# Reading an antibody interface with KaiB

The target is the circadian clock protein KaiB from Sedimentisphaera: MSGDNTLMVLRLYVAGKNVNSTLAIENLEKLCRRCNSFEYDLKIVDVLKNPETALEKGIFVTPALEILEPAPGGMVYGTLSDSAVLKPFFPNL

The starting binder is an antibody Fv: VH: QVQLVQSGAEVKKPGASVKVSCRASGYTSDDLRISWVRQAPGQGLEWMGWINLANGLKDYSQKLQGRVTMTTDTSTNTVYMELRTLQSDDTAVYYCARLFDPPWDDDEEEDENVWGQGTTVTVSS VL: DVVMTQSPLSLPVTLGQPASISCRSSQSFSPRTRNRTLNWFQQGPGQSPRRLIYKDSNLSSGVPDRFSGSGSGTDFTLKISRVEAEDVGVYYCMQEHGFLGTFGGGTKVEIK

A model of the two together, with the target as the first chain:
């Protein structure tokens, strides 16, 4: 089998360890684990501990998922509970 | 310190269901994911799924999808694992455990790895 | 689906001597993405498992430093620098991936 996988670069911005942050993380990890067509580089960024990063990225609503690669990327807001919102960005959802 | 205490042993017939409880104490977080892991006699460990006690979100192993249901009762800090349509090869010790580390990039702390004492479920005709 | 393969299945050991257990993954752990990590557990006779190693090589709290974990990609190793009597039991590796656990088949360690 070919080992040629698309690498997705993802950043999940959260504001502290709360219910919405936890839901977003759990939903995203479940999604990424169930998609076998890509490798992913996921980092979780707490904007309360990284306020300059939030300002630079224009993050004013959390949770926020940034898709950096592949192009064109995008931003998805909320707890990521509805996988239909994510389908345009994730192959084989 | 987190502690997990499980319900007692069960004997079931094929086709029945079993519901095992796991009461959590000593935790301070909204982020308590509890996994269920089983071990058939003389066999290795098999991960079954997890449920978050705080928010009820859950995920099941692909093998057991459709036969397993996990639920919570936050008033008693308890999670439940129900396995339906039991067969003899479901005979095992069933553990609840805090199995996974937190995914936070800027959190260097080890998650508490805690296992319940196990619940023996015997399925015999 | 990931398969974690341990070897040997049974490991007779001599007190005071080193011991080594291998775990191989059917899928490579990427050093860049780190979305897959390896844990090691020990289960003594009649006991619940306990974690020895998390995130490939970190020693869990209260675990003696004679235990060490190493490896990358598909091949991982648990080492005991000097085996003690309390080290008997079954050792399991487990891949942790997005809140999914996949255990190896186990390695039984017993004193010769």
């Amino acid at each position: 089998m070919s080992g040629d996988n698309t690498l997705m670069v993802l950043r999940l911005y959260v504001a502290g360890k709360n219910v919405n942050s936890t839901l977003a993380i759990e939903n995203l990890e479940k999604l990424c684990r169930r998609c076998n067509s890509f490798e992913y580089d996921l980092k979780i960024v707490d904007v309360l501990k990284n306020p300059e990063t939030a300002l630079e990225k224009g993050i004013f609503v959390t949770p926020a998922l940034e898709i950096l690669e592949p192009a064109p990327g995008g931003m998805v807001y909320g707890t990521l509970s509805d996988s239909a919102v994510l389908k345009p960005f994730f192959p084989n959802l | 310190q987190v502690q997990l205490v499980q319900s007692g042993a069960e004997v079931k017939k094929p086709g029945a269901s079993v519901k095992v409880s796991c009461r959590a104490s000593g935790y301070t977080s909204d982020d308590l994911r509890i996994s269920w892991v089983r071990q058939a006699p003389g066999q290795g460990l098999e991960w079954m799924g997890w449920i978050n006690l705080a928010n009820g979100l859950k995920d099941y192993s692909q093998k057991l999808q459709g036969r397993v249901t996990m639920t919570t009762d936050t008033s008693t800090n308890t999670v439940y694992m129900e396995l339906r349509t039991l067969q003899s090869d479901d005979t095992a010790v069933y553990y609840c455990a805090r199995l996974f580390d937190p995914p936070w990039d800027d959190d260097e702390e080890e998650d508490e790895n805690v296992w319940g004492q196990g619940t023996t479920v015997t399925v015999s005709s | 689906d990931v398969v974690m393969t341990q070897s040997p299945l049974s490991l007779p050991v001599t007190l005071g001597q080193p011991a080594s257990i291998s775990c191989r993954s059917s899928q490579s752990f990427s050093p860049r993405t780190r979305n897959r990590t390896l844990n090691w557990f020990q289960q003594g006779p009649g006991q619940s498992p306990r974690r020895l190693i998390y995130k490939d090589s970190n020693l869990s709290s209260g675990v003696p430093d004679r235990f060490s974990g190493s490896g990358s990609g598909t091949d991982f190793t648990l080492k005991i620098s000097r085996v003690e009597a309390e080290d008997v039991g079954v050792y399991y590796c487990m891949q942790e991936h997005g809140f999914l656990g996949t255990f190896g088949g186990g390695t039984k360690v017993e004193i010769k």

The site spans a KaiB helix bearing Ile25, Glu26, Lys30, Arg33 and Arg34, a strand running through Tyr40 and Ile44, and a loop containing Lys17. Numbering is sequential along each chain. Binder residues carry VH or VL, and unlabelled residues are KaiB's.

All structures and outcomes here are computed, not measured. Each candidate is made from, and compared with, the best design so far, called the working design.

## 1. VH N52D and VL G98Q/L100Y

VH Asn52 hydrogen-bonds to Glu26, VL Gly98 grazes Glu29, Arg33 and Tyr40, and VL Leu100 rests against Arg33. What happens when all three change?

Prediction: The modelled interface deteriorates sharply, and no reliable pose emerges. An aspartate may repel Glu26, or the larger VL side chains may crowd the helix, but these possibilities cannot be separated.

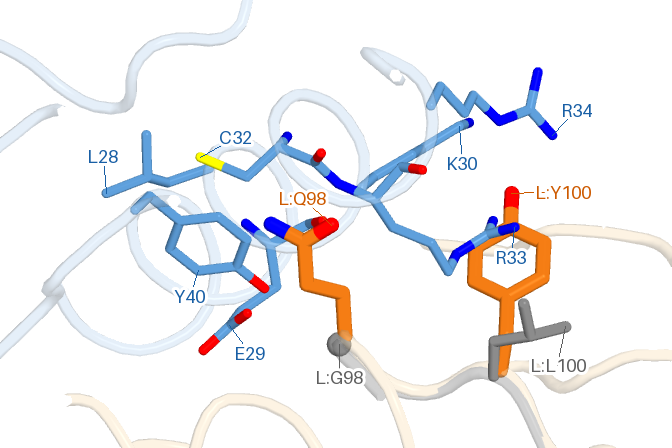
VL G98Q/L100Y laid onto the earlier pose near Glu29, Arg33 and Tyr40, with old side chains gray, new ones orange and target residues blue. Each close-up shows one of several predicted models, with close polar atoms joined by dashes; the text goes by what most predictions agree on, which may be fewer bonds.

## 2. VH D105R

VH Asp105 lies against Lys43. Does reversing its charge matter?

Prediction: Predicted affinity is about the same, so the working design stays. The arginine only brushes Leu42, while the VL Gly98 backbone gains a hydrogen bond to Arg33. The original Lys43 contact probably contributes little.

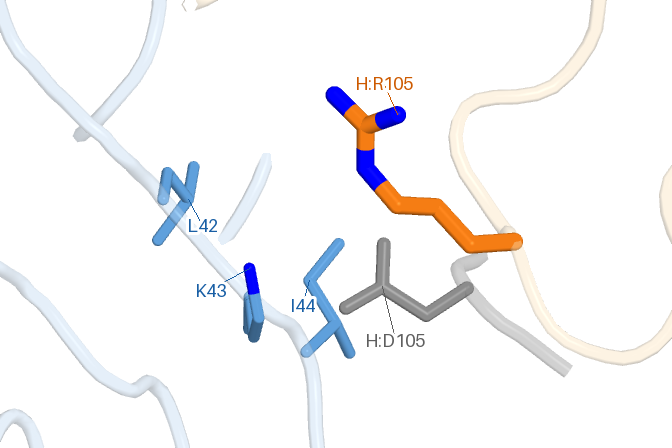
VH D105R with Leu42, Lys43 and Ile44.

## 3. VH D31L/D59S and VL L100N

VH Asp31 sits near the similarly charged Glu26. VH Asp59 touches Lys30 and forms salt bridges with Arg33 and Arg34, and VL Leu100 also meets Arg33. How do uncharged replacements fare?

Prediction: This is a far poorer predicted binder, with no dependable placement on KaiB. Losing the salt bridges plausibly outweighs any relief near Glu26, though the other mutations may also hurt.

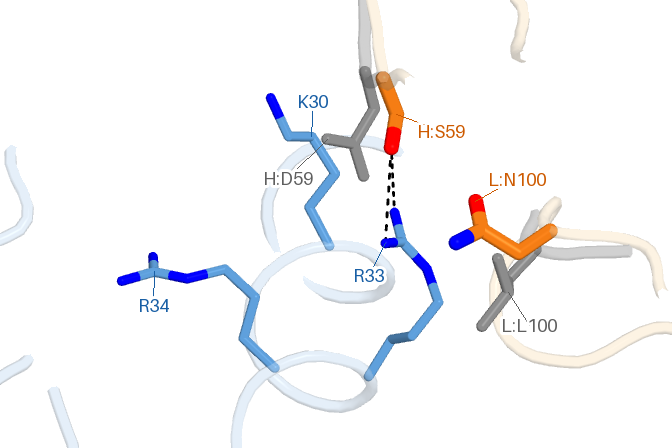
VH D59S and VL L100N with Lys30, Arg33 and Arg34.

## 4. VH D59N/D105S/D106E

VH Asp59 pairs with Arg33 and Arg34, VH Asp105 touches Lys43, and VH Asp106 lies near the acidic Asp46. What follows if all three change but stay polar?

Prediction: The predicted effect is strongly negative, and the pose is uncertain. Asparagine keeps roughly the shape of VH Asp59 without its charge, suggesting that the charge matters, although this candidate does not isolate it.

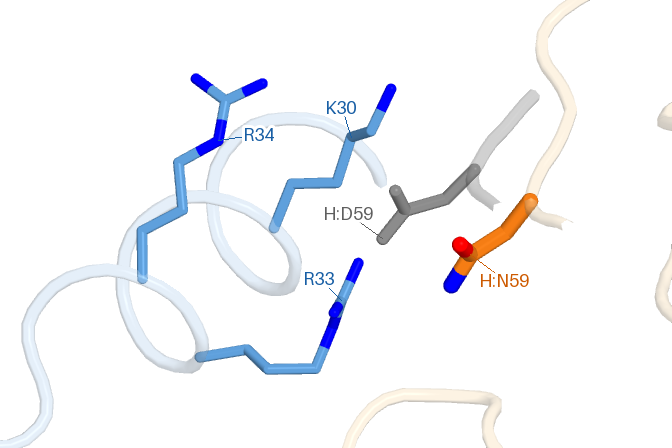
VH D59N beside Lys30, Arg33 and Arg34.

## 5. VH D31N/K58W/P103D

VH Asp31 neighbours Glu26, VH Lys58 hydrogen-bonds to Lys30 through its backbone, and VH Pro103 leans on Ile25 and Ile44. How much do these side chains matter?

Prediction: The modelled interface is about as good as before, and the mutations are not kept. VH Trp58 preserves the backbone bond, which needs no particular side chain. VH Asn31 and VH Asp103 make no lasting contact, VH Trp104 leaves Ser21, and the VL Gly98 backbone bonds to Arg33. Gains and losses may cancel.

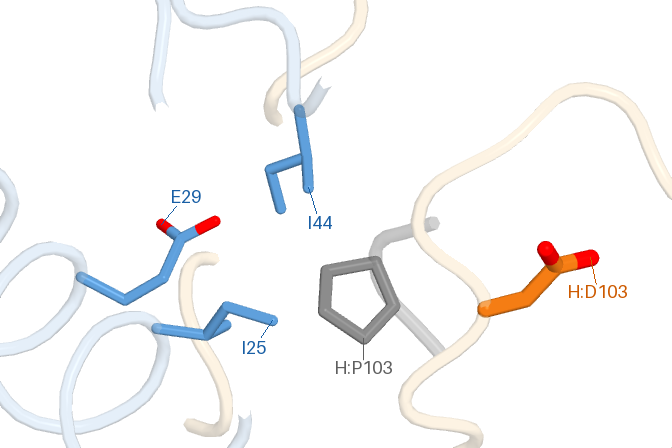
VH P103D with Ile25, Glu29 and Ile44.

## 6. VH L57N/D105E and VL L100I

VH Leu57 rests on Glu26, VH Asp105 on Lys43 and VL Leu100 on Arg33. What comes of an amide, a longer acid and a differently branched hydrocarbon?

Prediction: The modelled interface improves, and all three mutations enter the working design. VH Asn57 touches Leu23 and hydrogen-bonds to Glu26, Asn27 and Lys30. VH Glu105 has no stable partner, and VL Ile100 stays on Arg33. Elsewhere, VH Trp50 reaches Lys30 and VH Asp31 escapes Glu26, while VH Pro103 loses Ile25 and VH Trp104 loses Ser21. The amide probably suits this polar patch better than leucine, but it is not tested alone.

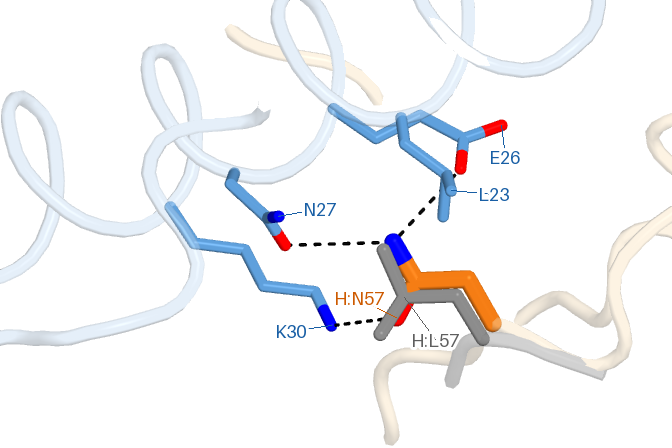
VH L57N among Leu23, Glu26, Asn27 and Lys30.

## 7. VH D30E/N55T/D59G

VH Asp30 skims Lys17, VH Asn55 hydrogen-bonds to Glu26, and VH Asp59 engages Lys30, Arg33 and Arg34. Where does the balance fall when they are replaced?

Prediction: Predicted affinity is lower. VH Glu30 meets Asn18, and VH Thr55 keeps the Glu26 bond while touching Thr22 and Leu23. However, VH Gly59 holds nothing, and VH Trp50 and VH Asn57 lose some packing. The new contacts seem unable to repay the missing salt bridges.

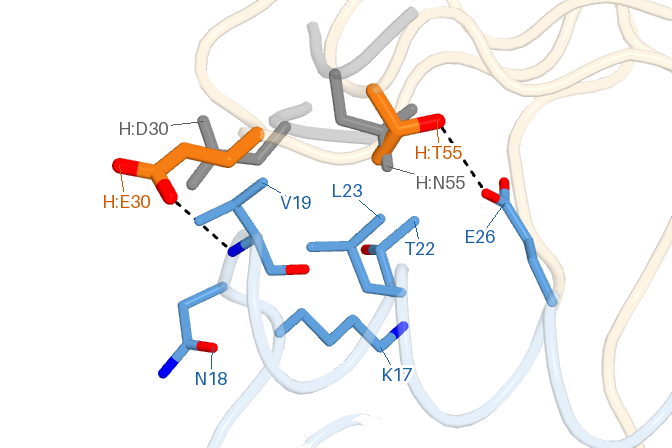
VH D30E/N55T with Lys17, Asn18, Thr22, Leu23 and Glu26.

## 8. VH W50T

VH Trp50 lies across Glu26 and Lys30. How does a small polar residue compare?

Prediction: The candidate is a poorer predicted binder. VH Thr50 makes no consistent contact, VH Asn57 and the VH Lys58 backbone lose their hydrogen bonds to Lys30, and VL Arg32 leaves Leu7. The broad indole ring probably holds Lys30 where its neighbours can reach it.

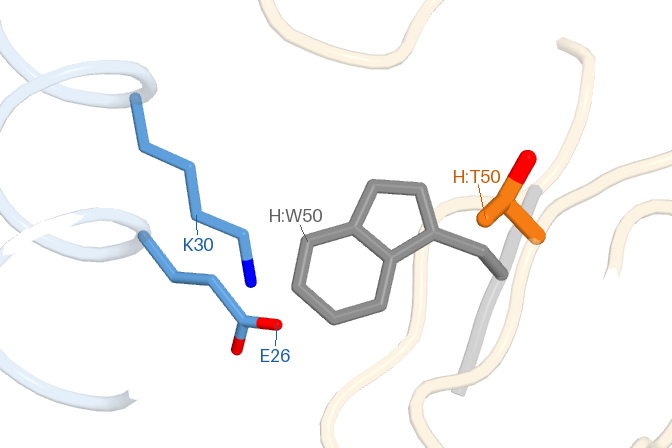
VH W50T beside Glu26 and Lys30.

## 9. VH W50E/D59M and VL I100E

VH Trp50 covers Glu26 and Lys30, VH Asp59 bridges to Arg33 and Arg34, and VL Ile100 touches Arg33. What if the negative charge is redistributed?

Prediction: Predicted affinity is much lower. VL Glu100 forms a salt bridge with Arg33, but VH Met59 merely rests against that arginine and VH Glu50 finds no partner. Hydrogen bonds to Lys30 vanish again. An acid nearby apparently cannot replace the tryptophan and aspartate together.

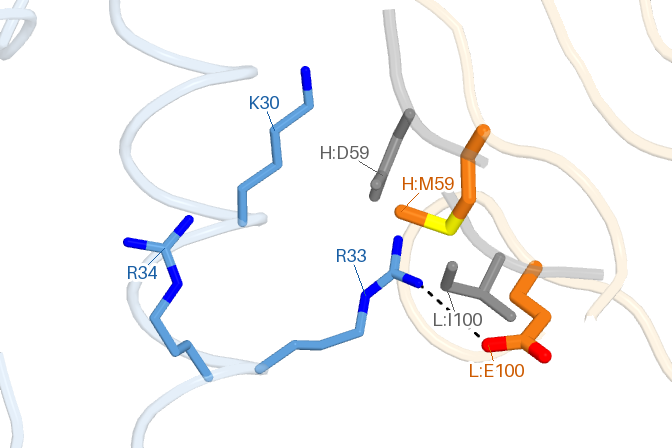
VH D59M and VL I100E with Lys30, Arg33 and Arg34.

## 10. VH N52D/D59P and VL I100F

VH Asn52 bonds to Glu26, VH Asp59 pairs with Arg33 and Arg34, and VL Ile100 sits against Arg33. How does the helix receive an acid, a proline and an aromatic ring?

Prediction: The predicted effect is heavily negative, leaving no trustworthy pose. Repulsion from Glu26, lost salt bridges and crowding near Arg33 are all plausible contributors.

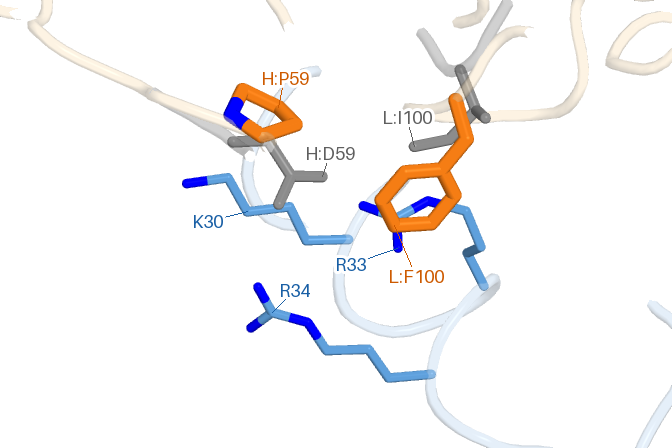
VH D59P and VL I100F laid onto the earlier pose near Lys30, Arg33 and Arg34.

## 11. VH D106Y and VL R32G/N35T

VH Asp106 scarcely reaches KaiB's Asn50, VL Arg32 contacts Leu7, and VL Asn35 lies against Tyr40 and bonds to its backbone. What does adding a ring while trimming VL achieve?

Prediction: Predicted affinity hardly moves, and the working design stands. VH Tyr106 settles on Ile44, but VL Gly32 only grazes Asp41, VL Thr35 disengages and VH Trp50 loses Lys30. The new packing may offset those losses.

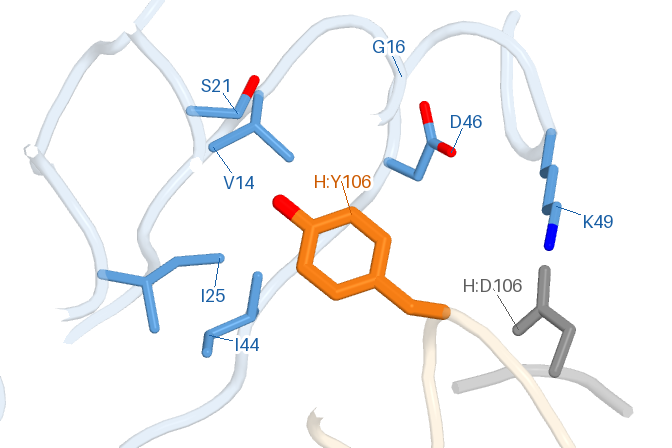
VH D106Y near Ile25, Ile44 and Asp46, with the old binder laid onto the new pose.

## 12. VL F99I

VL Phe99 spreads over Ile25, Glu26 and Glu29. What changes with a branched hydrophobic side chain?

Prediction: The modelled interface deteriorates. VL Ile99 retains only Glu29. Contacts shift elsewhere, including a new backbone bond from VH Tyr60 to Arg33 and the loss of VL Thr33 from Tyr40. The flat ring likely covers a stretch of helix that isoleucine cannot span.

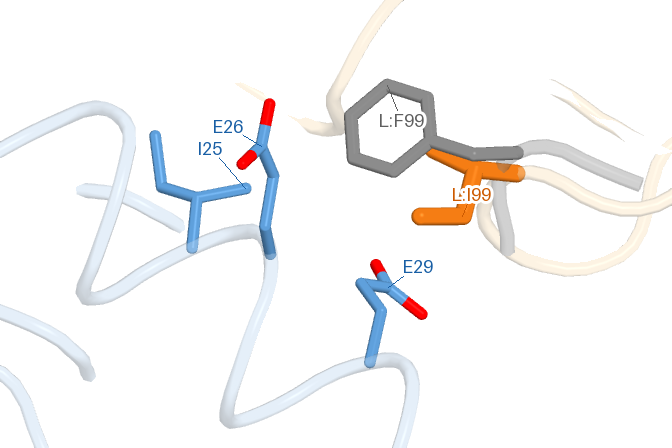
VL F99I with Ile25, Glu26 and Glu29.

## 13. VH P102Y

VH Pro102, in the third VH binding loop, has no persistent contact with KaiB. What does a tyrosine do there?

Prediction: Predicted affinity is higher, and this becomes the working design. VH Tyr102 nestles against Ile25 and Ile44 as VH Trp104 gives up Ile25. Salt bridges appear from VH Asp31 to Lys17 and from VH Glu105 to Arg11, and VL Thr33 meets Glu39. The ring probably fills a hydrophobic patch between helix and strand, and removing proline may also let the loop adjust.

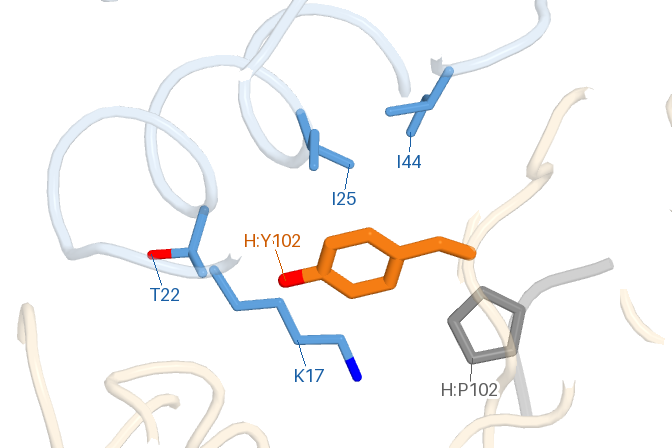
VH P102Y with Lys17, Thr22, Ile25 and Ile44.

## 14. VL F99I

VL Phe99 still covers Ile25, Glu26 and Glu29. With VH Tyr102 now sharing Ile25, does isoleucine fare differently?

Prediction: The predicted effect is again negative. VL Ile99 touches only Arg33, VH Arg33 loses its salt bridge to Glu26, and VH Trp50 and VH Asp59 slip off Lys30. The same result in two backgrounds suggests that the ring helps seat the helix.

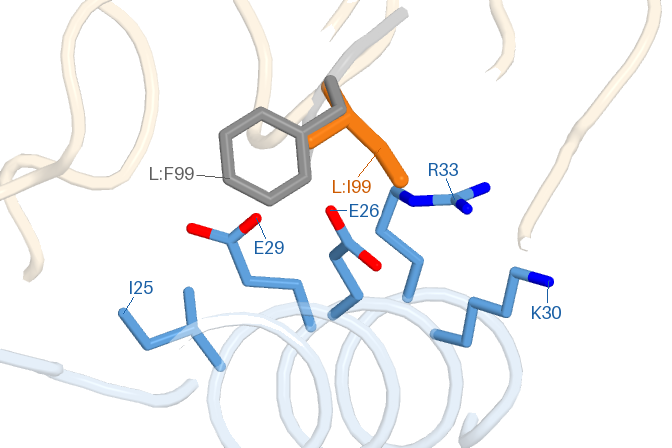
VL F99I among Ile25, Glu26, Glu29, Lys30 and Arg33.

## 15. VL R34N

VL Arg34 sits near Lys43, another positive charge. What does a neutral side chain change?

Prediction: The predicted effect is essentially neutral, and the mutation is not retained. VL Asn34 lightly brushes Asp41 and Lys43, while VH Asp107 loses its salt bridge to Lys43. The repulsion may be weak, or its relief may be cancelled by that loss.

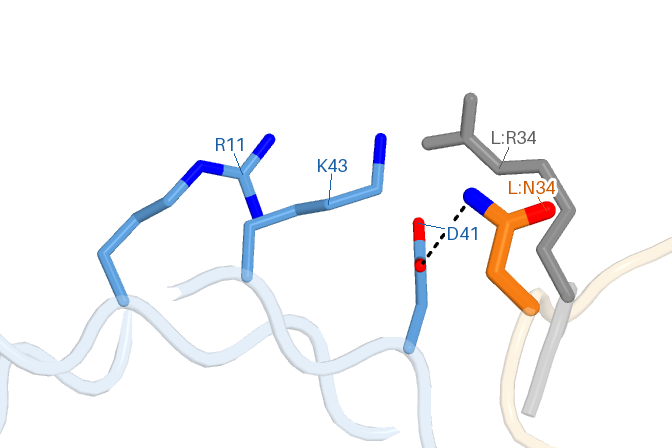
VL R34N with Arg11, Asp41 and Lys43.

## What the predictions favor

The best design is candidate 13, carrying VH L57N/P102Y/D105E and VL L100I: VH: QVQLVQSGAEVKKPGASVKVSCRASGYTSDDLRISWVRQAPGQGLEWMGWINLANGNKDYSQKLQGRVTMTTDTSTNTVYMELRTLQSDDTAVYYCARLFDYPWEDDEEEDENVWGQGTTVTVSS VL: DVVMTQSPLSLPVTLGQPASISCRSSQSFSPRTRNRTLNWFQQGPGQSPRRLIYKDSNLSSGVPDRFSGSGSGTDFTLKISRVEAEDVGVYYCMQEHGFIGTFGGGTKVEIK

It is a far better predicted binder than the starting Fv, and its interface is modelled with confidence.

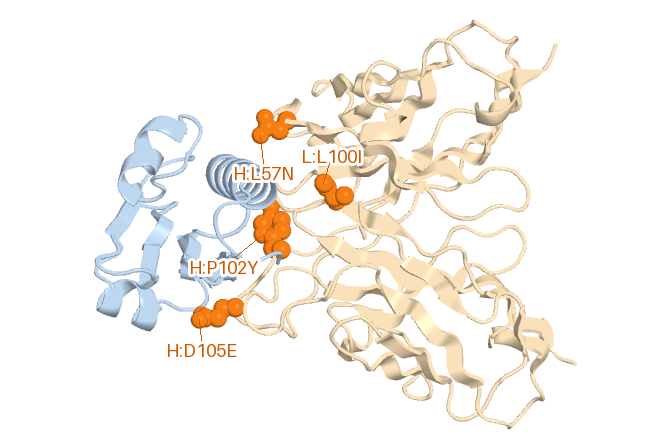
The final complex, with KaiB pale blue, the binder pale orange and side chains that differ from the start as orange spheres.

The clearest evidence, from single mutations, favors aromatic side chains: VH Trp50 over Glu26 and Lys30, VL Phe99 over Ile25, Glu26 and Glu29, and VH Tyr102 on Ile25 and Ile44.

Around these rings, the predictions favor complementary polar groups. Glu26 takes a salt bridge from VH Arg33 and hydrogen bonds from VH Asn52, VH Asn55 and VH Asn57. KaiB's Arg33 and Arg34 pair with VH Asp59, and every candidate lacking that acid is a poorer predicted binder, though each carries other mutations too.

The predictions discourage shrinking VH Trp50 or VL Phe99 and neutralizing VH Asp59. An acid at VH position 52 and an aromatic at VL position 100 are also suspect, but only ever appear together. There seems to be more freedom at VH position 58, which binds through its backbone, and at VH position 105 and VL position 34, where changing the charge alone makes little predicted difference.